The target is the probable septum site-determining protein MinC from Proteus mirabilis, a member of a family that helps bacteria position their division site. The binding site is mostly strands and loops, with hydrophobic patches bordered by polar and charged side chains.

Target sequence: MSNTPIELKGSNFTLSVLHLNDGSPKVIRQAISDKIAQAPQFLKNAPVVINVSAIADQTIDFKKLRRIVEDAGLRVVGISGSHDAQQKEAIIAAQLPILNEGKITKPAAQANNDKTNEVPINVRQKTKIIHTPVRSGQRIYAPNSDLVVLSNVSAGAELIADGNVHIYGVLRGRVLAGASGDQESHIFCTHLSAELVSIAGQYWLSDQIPTDFVGKSVQLSLQENELTIENLI

Starting design, a helical minibinder of 68 residues: SSNLEAIMDAFLDIFENSNLSLDEMERLHAQASTYMLIPGFDGDKDELRRVMAEFERRFEEIYRRKAQ

Co-folded model of the target and the binder:
């Protein structure tokens, strides 16, 4: 267990996760304030999911917890890491959604968890490059970076990036670019057969993709908050 | 109501009751919409379309009111 009272991490979702290691209100308040002071332009008013798995054996007042975190300068979207039915009822009674962070495929090199290797929230990362097919049930997330896939993407696979997504292969799965809200992100692919495409929350399901572009090399972008599609070349 | 609607309601509450700038609201709305699509795609597609359209409509109402 970390000896810090909180950890603010990127997650399996597009939102940051605040992991609580100490349930004490005063400790939580101070730790959040200290963290925001390190990078206020990135962290003030940041939306977070609060993960309570490390303090699940403690009685938690979720209305008070929300208030403490929000008074310290973050915005609470919901709670994750609860596995107890009574605790889940308390979360619901506090009018907070219960969130499931899901599972993603992680490279073995990311098993290093010490503080010197932590990825700060909203810090741009190097482009994530995938050389192998992405298969059904797999989810790849590129936090604060672009994602490049140099292979095929099966139906049921999911690609998510805070930046652009490039697919140099047959795209049959789902692609969500600009996931942190970047409306200038693009999707580039060489063979469009997707189940879902999205840029910054604007989306098409497969039946909304203009039929002239199915199977083609394309680029997608947002123009005045609407998805547009063009030939790649 | 569904879990997708509960997530929508949480974000709308943030827009309504927080001191966010209009630019922060736009970015959070885009981020929230992306977040909702991930679990929403695995559910009922008619519900996904309905909730996403409702989220857009209610966001625009709040945005216009705060822009005045």
């Amino acid at each position: 267990m970390s000896n810090t009272p909180i950890e603010l991490k990127g997650s399996n979702f597009t939102l940051s996760v605040l992991h609580l290691n100490d349930g004490s209100p005063k400790v939580i308040r101070q730790a959040i304030s200290d963290k925001i002071a390190q990078a206020p332009q990135f962290l003030k008013n940041a939306p977070v999911v609060i993960n309570v798995s490390a303090i699940a054996d403690q009685t938690i007042d979720f209305k008070k917890l929300r208030r403490i975190v929000e008074d310290a300068g973050l915005r609470v979207v919901g709670i994750s890491g609860s596995h107890d039915a009574q605790q889940k009822e308390a979360i619901i009674a506090a009018q907070l959604p219960i969130l499931n962070e899901g599972k993603i495929t992680k490279p073995a090199a990311q098993a290093n968890n010490d503080k010197t290797n932590e990825v700060p929230i909203n810090v741009r990362q190097k482009t994530k490059i995938i050389h192998t097919p992405v298969r059904s049930g797999q989810r790849i997330y590129a936090p604060n970076s672009d994602l490049v896939v140099l292979s095929n993407v099966s139906a049921g696979a999911e690609l998510i990036a805070d930046g652009n997504v490039h697919i140099y292969g047959v795209l049959r799965g789902r692609v969500l670019a600009g996931a942190s809200g970047d409306q200038e992100s693009h999707i580039f692919c060489t063979h469009l057969s997707a189940e879902l495409v999205s840029i910054a929350g604007q989306y098409w399901l497969s039946d909304q993709i203009p039929t002239d572009f199915v199977g083609k090399s394309v680029q997608l972008s947002l123009q005045e908050n609407e998805l547009t599609i063009e030939n790649l070349i | 109501s569904s879990n997708l609607e509960a997530i929508m309601d949480a974000f709308l509450d943030i827009f309504e009751n927080s001191n966010l700038s209009l630019d922060e609201m736009e970015r959070l709305h885009a981020q929230a919409s992306t977040y909702m699509l991930i679990p929403g795609f695995d559910g009922d597609k008619d519900e996904l379309r309905r909730v996403m359209a409702e989220f857009e409509r209610r966001f625009e109402e709040i945005y216009r009111r705060k822009a005045q």

All structures and binding outcomes here come from prediction, not measurement. Each round applies a pair of mutations to the running best, which is initially the starting design.

Round 1 puts glycine in place of Ala30 and phenylalanine in place of Tyr35, both in the binder's second helix, and predicted affinity moves upward. Ala30 rests against target Gly181 and Ala200, which glycine only grazes. Tyr35 lies against target Phe13, Leu15 and Leu99, whereas phenylalanine, in a shifted pose, just brushes target Phe42. Shedding a methyl and a hydroxyl may let the helix settle differently, but the thinner contacts do not explain the gain. Both mutations are carried forward.

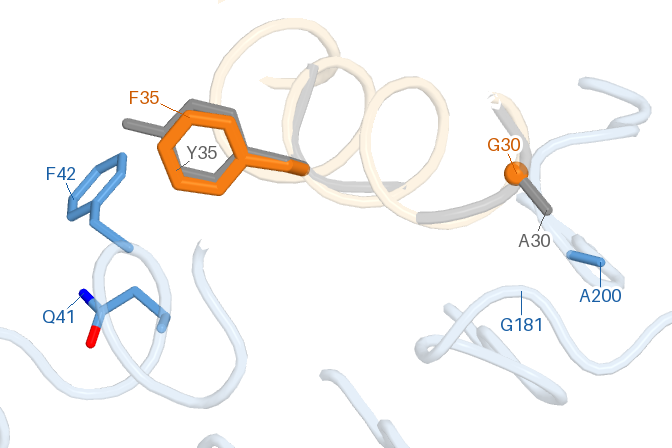
Glycine in place of Ala30 and phenylalanine in place of Tyr35 near target Phe42, Gly181 and Ala200, with old side chains overlaid in gray, new ones in orange and target residues in blue. Here and below, any dashes link polar atoms that lie close in one sampled model; the text counts only contacts that most of the models share.

In round 2, the variant with aspartate in place of Asn19 and arginine in place of Glu56 is predicted to perform on par with the running best. Loop position 19, previously without a steady partner, hydrogen-bonds to target Asn45. In the third helix, arginine bonds to target Gln202 and Asn225, as glutamate does, and adds a salt bridge to target Glu226. These polar links may only repay the cost of displacing water. Neither mutation is kept.

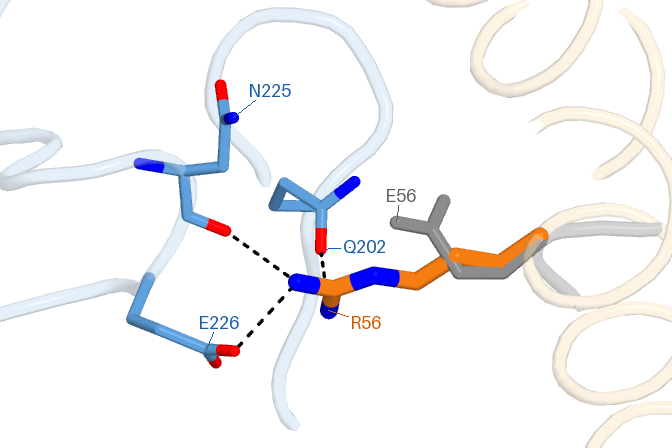
Arginine in place of Glu56, with target Gln202, Asn225 and Glu226.

With methionine in place of Ala6 and arginine in place of Glu56, the round 3 variant is expected to bind about equally well. Methionine reaches from the first helix to target Leu96 and Pro97, where alanine makes no lasting contact. Arginine again bonds to target Gln202 and Asn225, this time without the salt bridge. The added packing brings no evident benefit, and the running best stands.

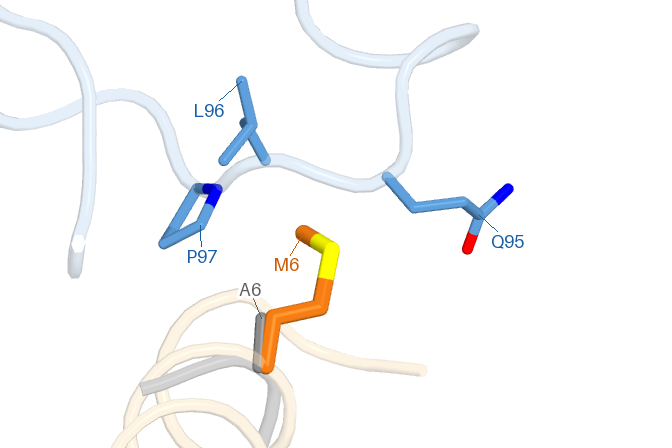
Methionine in place of Ala6, beside target Gln95, Leu96 and Pro97.

Round 4 models leucine in place of Asn17 and tryptophan in place of Met52, and the pair appears to impair binding. Leucine gives the first helix a new contact with target Arg75. In the third helix, tryptophan keeps methionine's contact with target Tyr203 and adds target Gln202 and a hydrogen bond to the Gly201 backbone. The pose shifts, so accommodating the bulky ring may cost more than it returns, though leucine could also be responsible. Both are dropped.

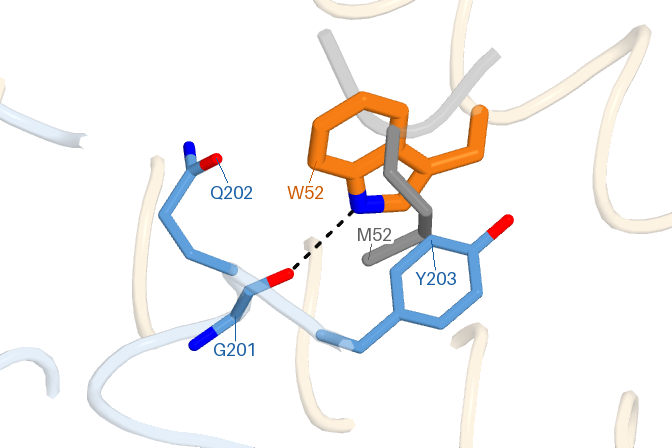
Tryptophan in place of Met52, with target Gly201, Gln202 and Tyr203.

Under leucine in place of Gln31 and tryptophan in place of Thr34, in round 5, computed affinity falls steeply. In the running best, these second-helix residues fit closely: Gln31 meets target Ser180, while Thr34 nestles against target Leu176 and Ala179 and hydrogen-bonds to the Gly201 backbone. The variant yields no reliable pose, so crowding and lost polar bonding are only plausible causes. It is set aside.

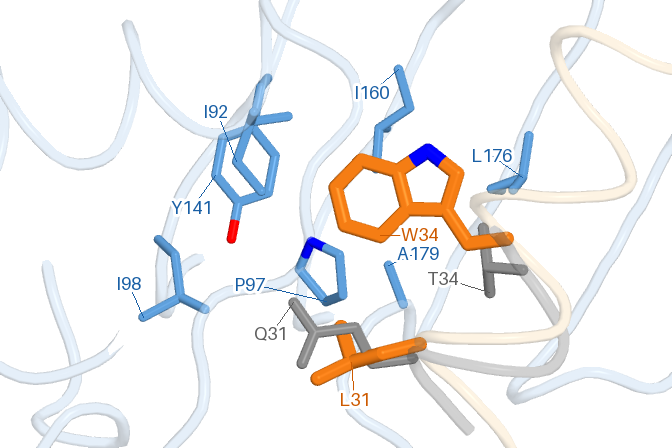
Leucine in place of Gln31 and tryptophan in place of Thr34, with target residues including Ile160, Leu176 and Ala179.

Round 6 tries glutamine in place of Gly30 and histidine in place of Phe41, and the variant is predicted to perform far worse than the running best. Gly30 skims the target around Gly181 and Ala200, where a long side chain may not fit. Phe41, further along the second helix, lies against target Arg174, Glu195, Leu196 and Leu205, a patch that may suit polar histidine less well. No dependable pose emerges to test either idea, and neither mutation is retained.

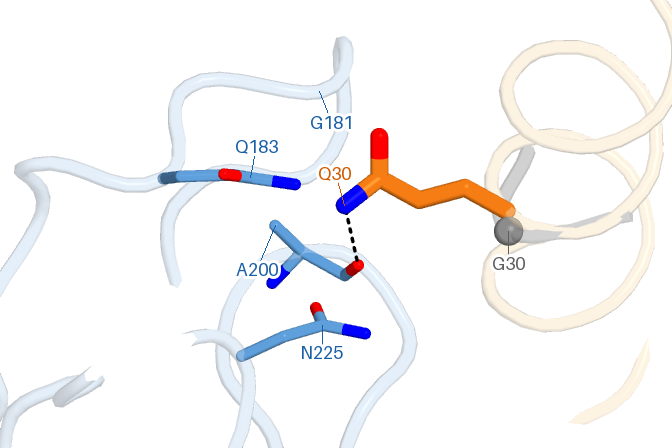
Glutamine in place of Gly30, near target Gly181, Gln183 and Ala200.

The round 7 variant, with valine in place of Pro39 and tyrosine in place of Phe41, probably binds about equally, according to the prediction. Position 39, in the second helix, trades target Phe42 for Phe13. Tyrosine loses phenylalanine's contact with target Glu195 but keeps Arg174, Leu196 and Leu205, suggesting that either six-membered ring can serve. The running best is unchanged.

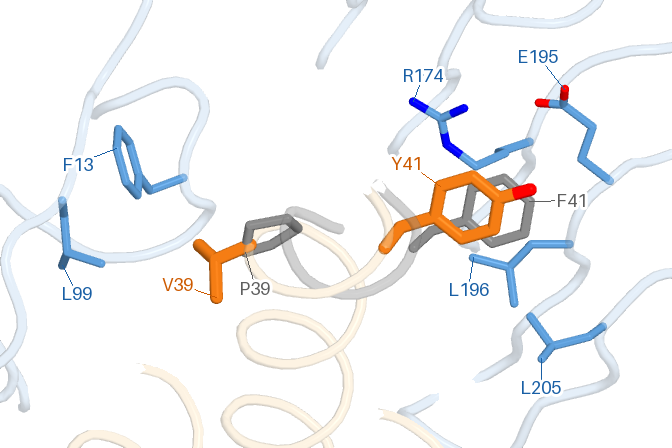
Valine in place of Pro39 and tyrosine in place of Phe41, with target Phe13, Arg174, Leu196 and Leu205.

What is modeled in round 8 is valine in place of Pro39 with arginine in place of Glu56, and it appears to enhance binding slightly. Valine gives up target Phe42 and lightly touches Phe13, arginine adds the salt bridge to target Glu226, and the shifted pose brings binder Ile7 against target Leu99. Removing a proline may also ease the helix. Each mutation has already appeared in a neutral pair, so neither earns the credit alone. Both join the running best.

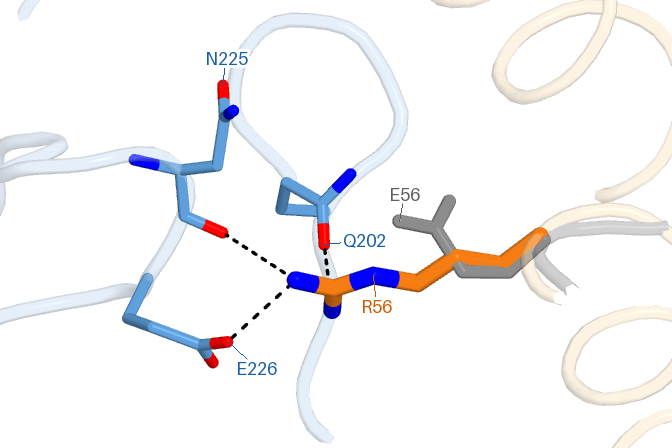
Arginine in place of Glu56, alongside target Gln202, Asn225 and Glu226.

Round 9 places glutamate in place of Ile14 and tyrosine in place of Leu37, and predicted affinity moves sharply downward. Glutamate, in the first helix, keeps isoleucine's contact with target Arg75 and adds a salt bridge to it. Tyrosine, in the second, stays against target Gly201 and Tyr203 but loses leucine's contact with Leu176. It bonds to the target's Gly201 backbone while binder Thr34 loses its own bond there. Disturbing this snug region may outweigh the new charge pair, and the variant is discarded.

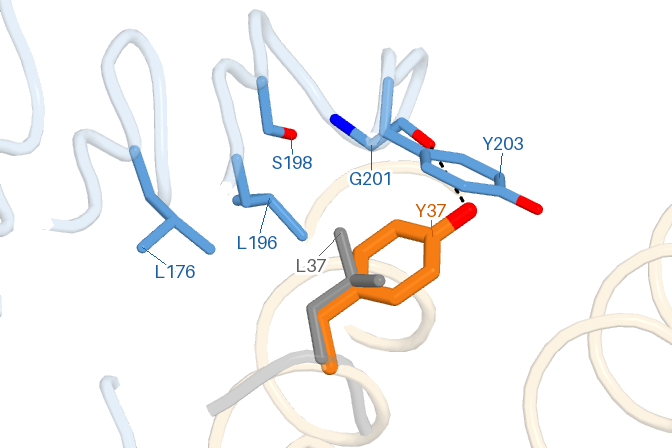
Tyrosine in place of Leu37, among target Leu176, Gly201 and Tyr203.

In round 10, histidine in place of Arg27 with tyrosine in place of Arg56 is computed to perform level with the running best. Histidine, in the second helix, keeps the contact with target Gly181 and adds a bond to the Ser180 backbone. Tyrosine exchanges arginine's polar links for packing against target Tyr203 and a bond to the Gly201 backbone. Gains and losses may cancel, and both arginines stay.

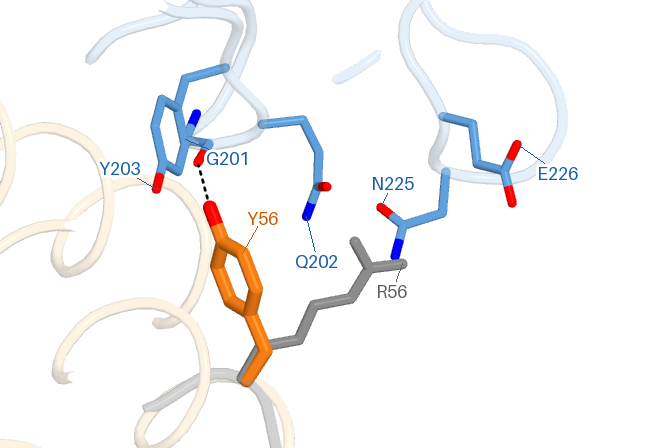
Tyrosine in place of Arg56, with target Gly201, Tyr203 and Glu226.

Carrying tryptophan in place of Thr34 and tyrosine in place of Met52, the round 11 variant is expected to bind worse. Tryptophan keeps target Ala179 and reaches Asn12, Phe13 and Ile160, but forfeits threonine's hold on Leu176 and Gly201. Tyrosine retains target Tyr203 and bonds to the Gly201 backbone, while the pose shifts and binder Ile14 leaves target Arg75. Both variants with Trp34 fare poorly, hinting that this position needs something small. Neither mutation goes forward.

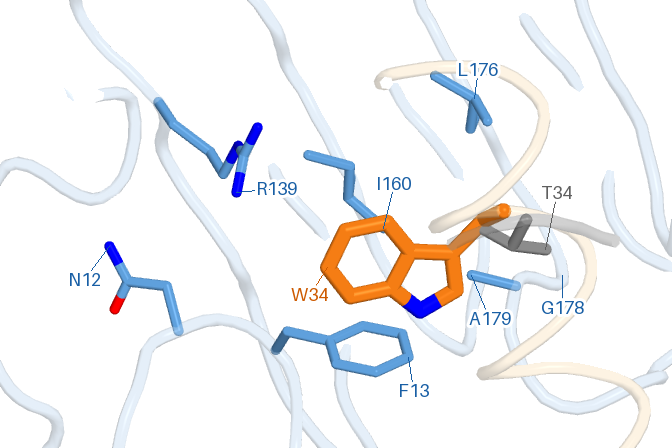
Tryptophan in place of Thr34, with target Phe13, Ile160, Leu176 and Ala179.

Round 12 models serine in place of Arg27 and asparagine in place of Phe41, which together appear to impair binding severely. The binder adopts a different pose, with position 27 moving from target Gly181 to Lys103. Asparagine hydrogen-bonds to target Glu158 and Arg174 but abandons Leu196 and Leu205. As in round 6, losing the hydrophobic ring is a likely contributor, though it is never tested alone. The running best holds.

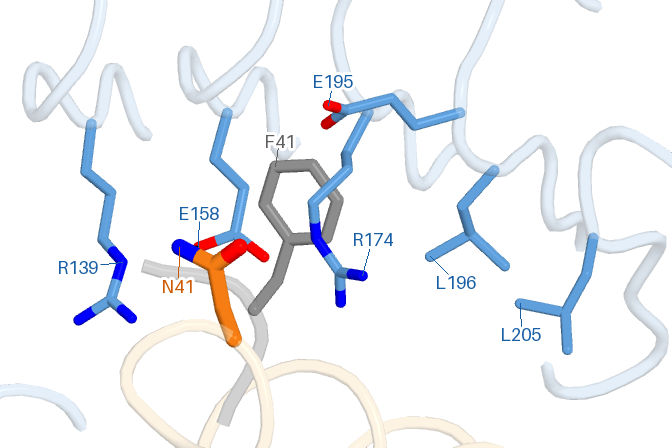
Asparagine in place of Phe41, near target Glu158, Arg174, Leu196 and Leu205.

Under methionine in place of Ala6 and aspartate in place of Asn19, in round 13, predicted affinity edges upward. Alanine by now touches target Pro97, and the longer methionine extends that contact to Gln95 and Leu96. Neither residue at position 19 has a steady partner. Extra packing is a plausible cause, but methionine brings no net gain in round 3, so any benefit may depend on the accompanying mutations. Both are kept.

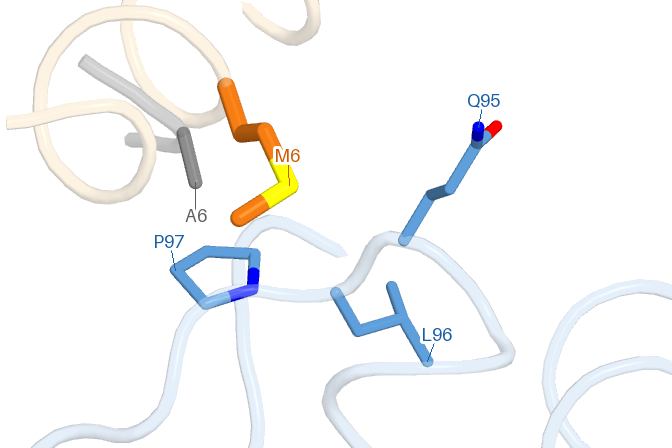
Methionine in place of Ala6, with target Gln95, Leu96 and Pro97.

In round 14, the variant with leucine in place of Asn3 and isoleucine in place of Met52 is predicted to match the running best. Leucine, early in the first helix, keeps the contact with target Pro97 but cannot make asparagine's hydrogen bond to the Ile98 backbone. Isoleucine meets target Tyr203 just as methionine does. The preserved packing may be enough to hold the result level, and neither mutation is adopted.

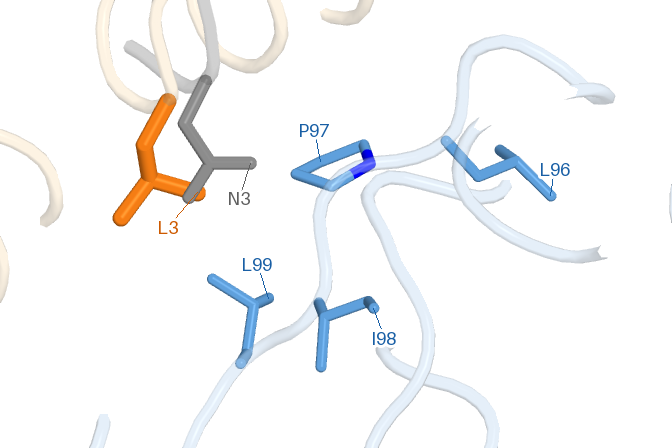
Leucine in place of Asn3, beside target Pro97 and Ile98.

The best design overall is that of round 13, predicted to bind far better than the start. It carries Met6, Asp19, Gly30, Phe35, Val39 and Arg56.

Final sequence: SSNLEMIMDAFLDIFENSDLSLDEMERLHGQASTFMLIVGFDGDKDELRRVMAEFRRRFEEIYRRKAQ

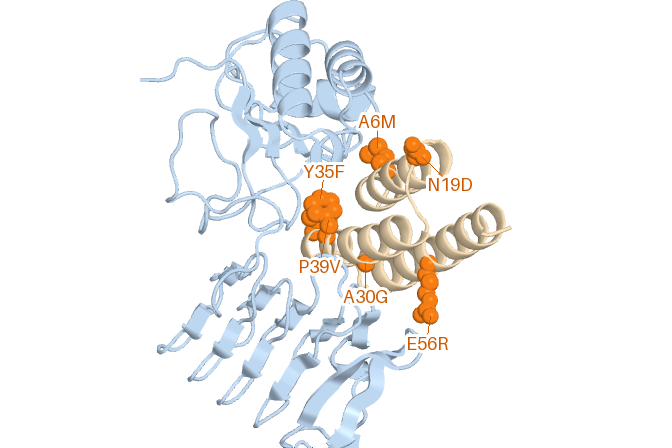
The whole final complex, with the target in pale blue, the binder in pale orange and side chains that differ from the start as orange spheres.

Against this target, the predictions favor a closely fitting second helix. That means a tiny residue at binder position 30, a small hydrogen-bonding threonine at 34, and leucine at 37 against target Leu176 and Tyr203. They also favor phenylalanine or tyrosine at 41, against target Leu196 and Leu205. Binder Phe35, in the final model, covers target Phe13, Leu15, Val77 and Leu99.

On the flanking helices, the favored design has hydrophobic side chains at 6, 7, 11 and 14 and methionine at 52, where isoleucine also appears tolerated. Arginines at 49 and 56 pair with target Asp207 and Glu226. Although paired mutations leave individual blame uncertain, the predictions argue against bulk at 30, 34 and 37, large aromatics at 52 and smaller polar residues at 41, even where they offer new hydrogen bonds.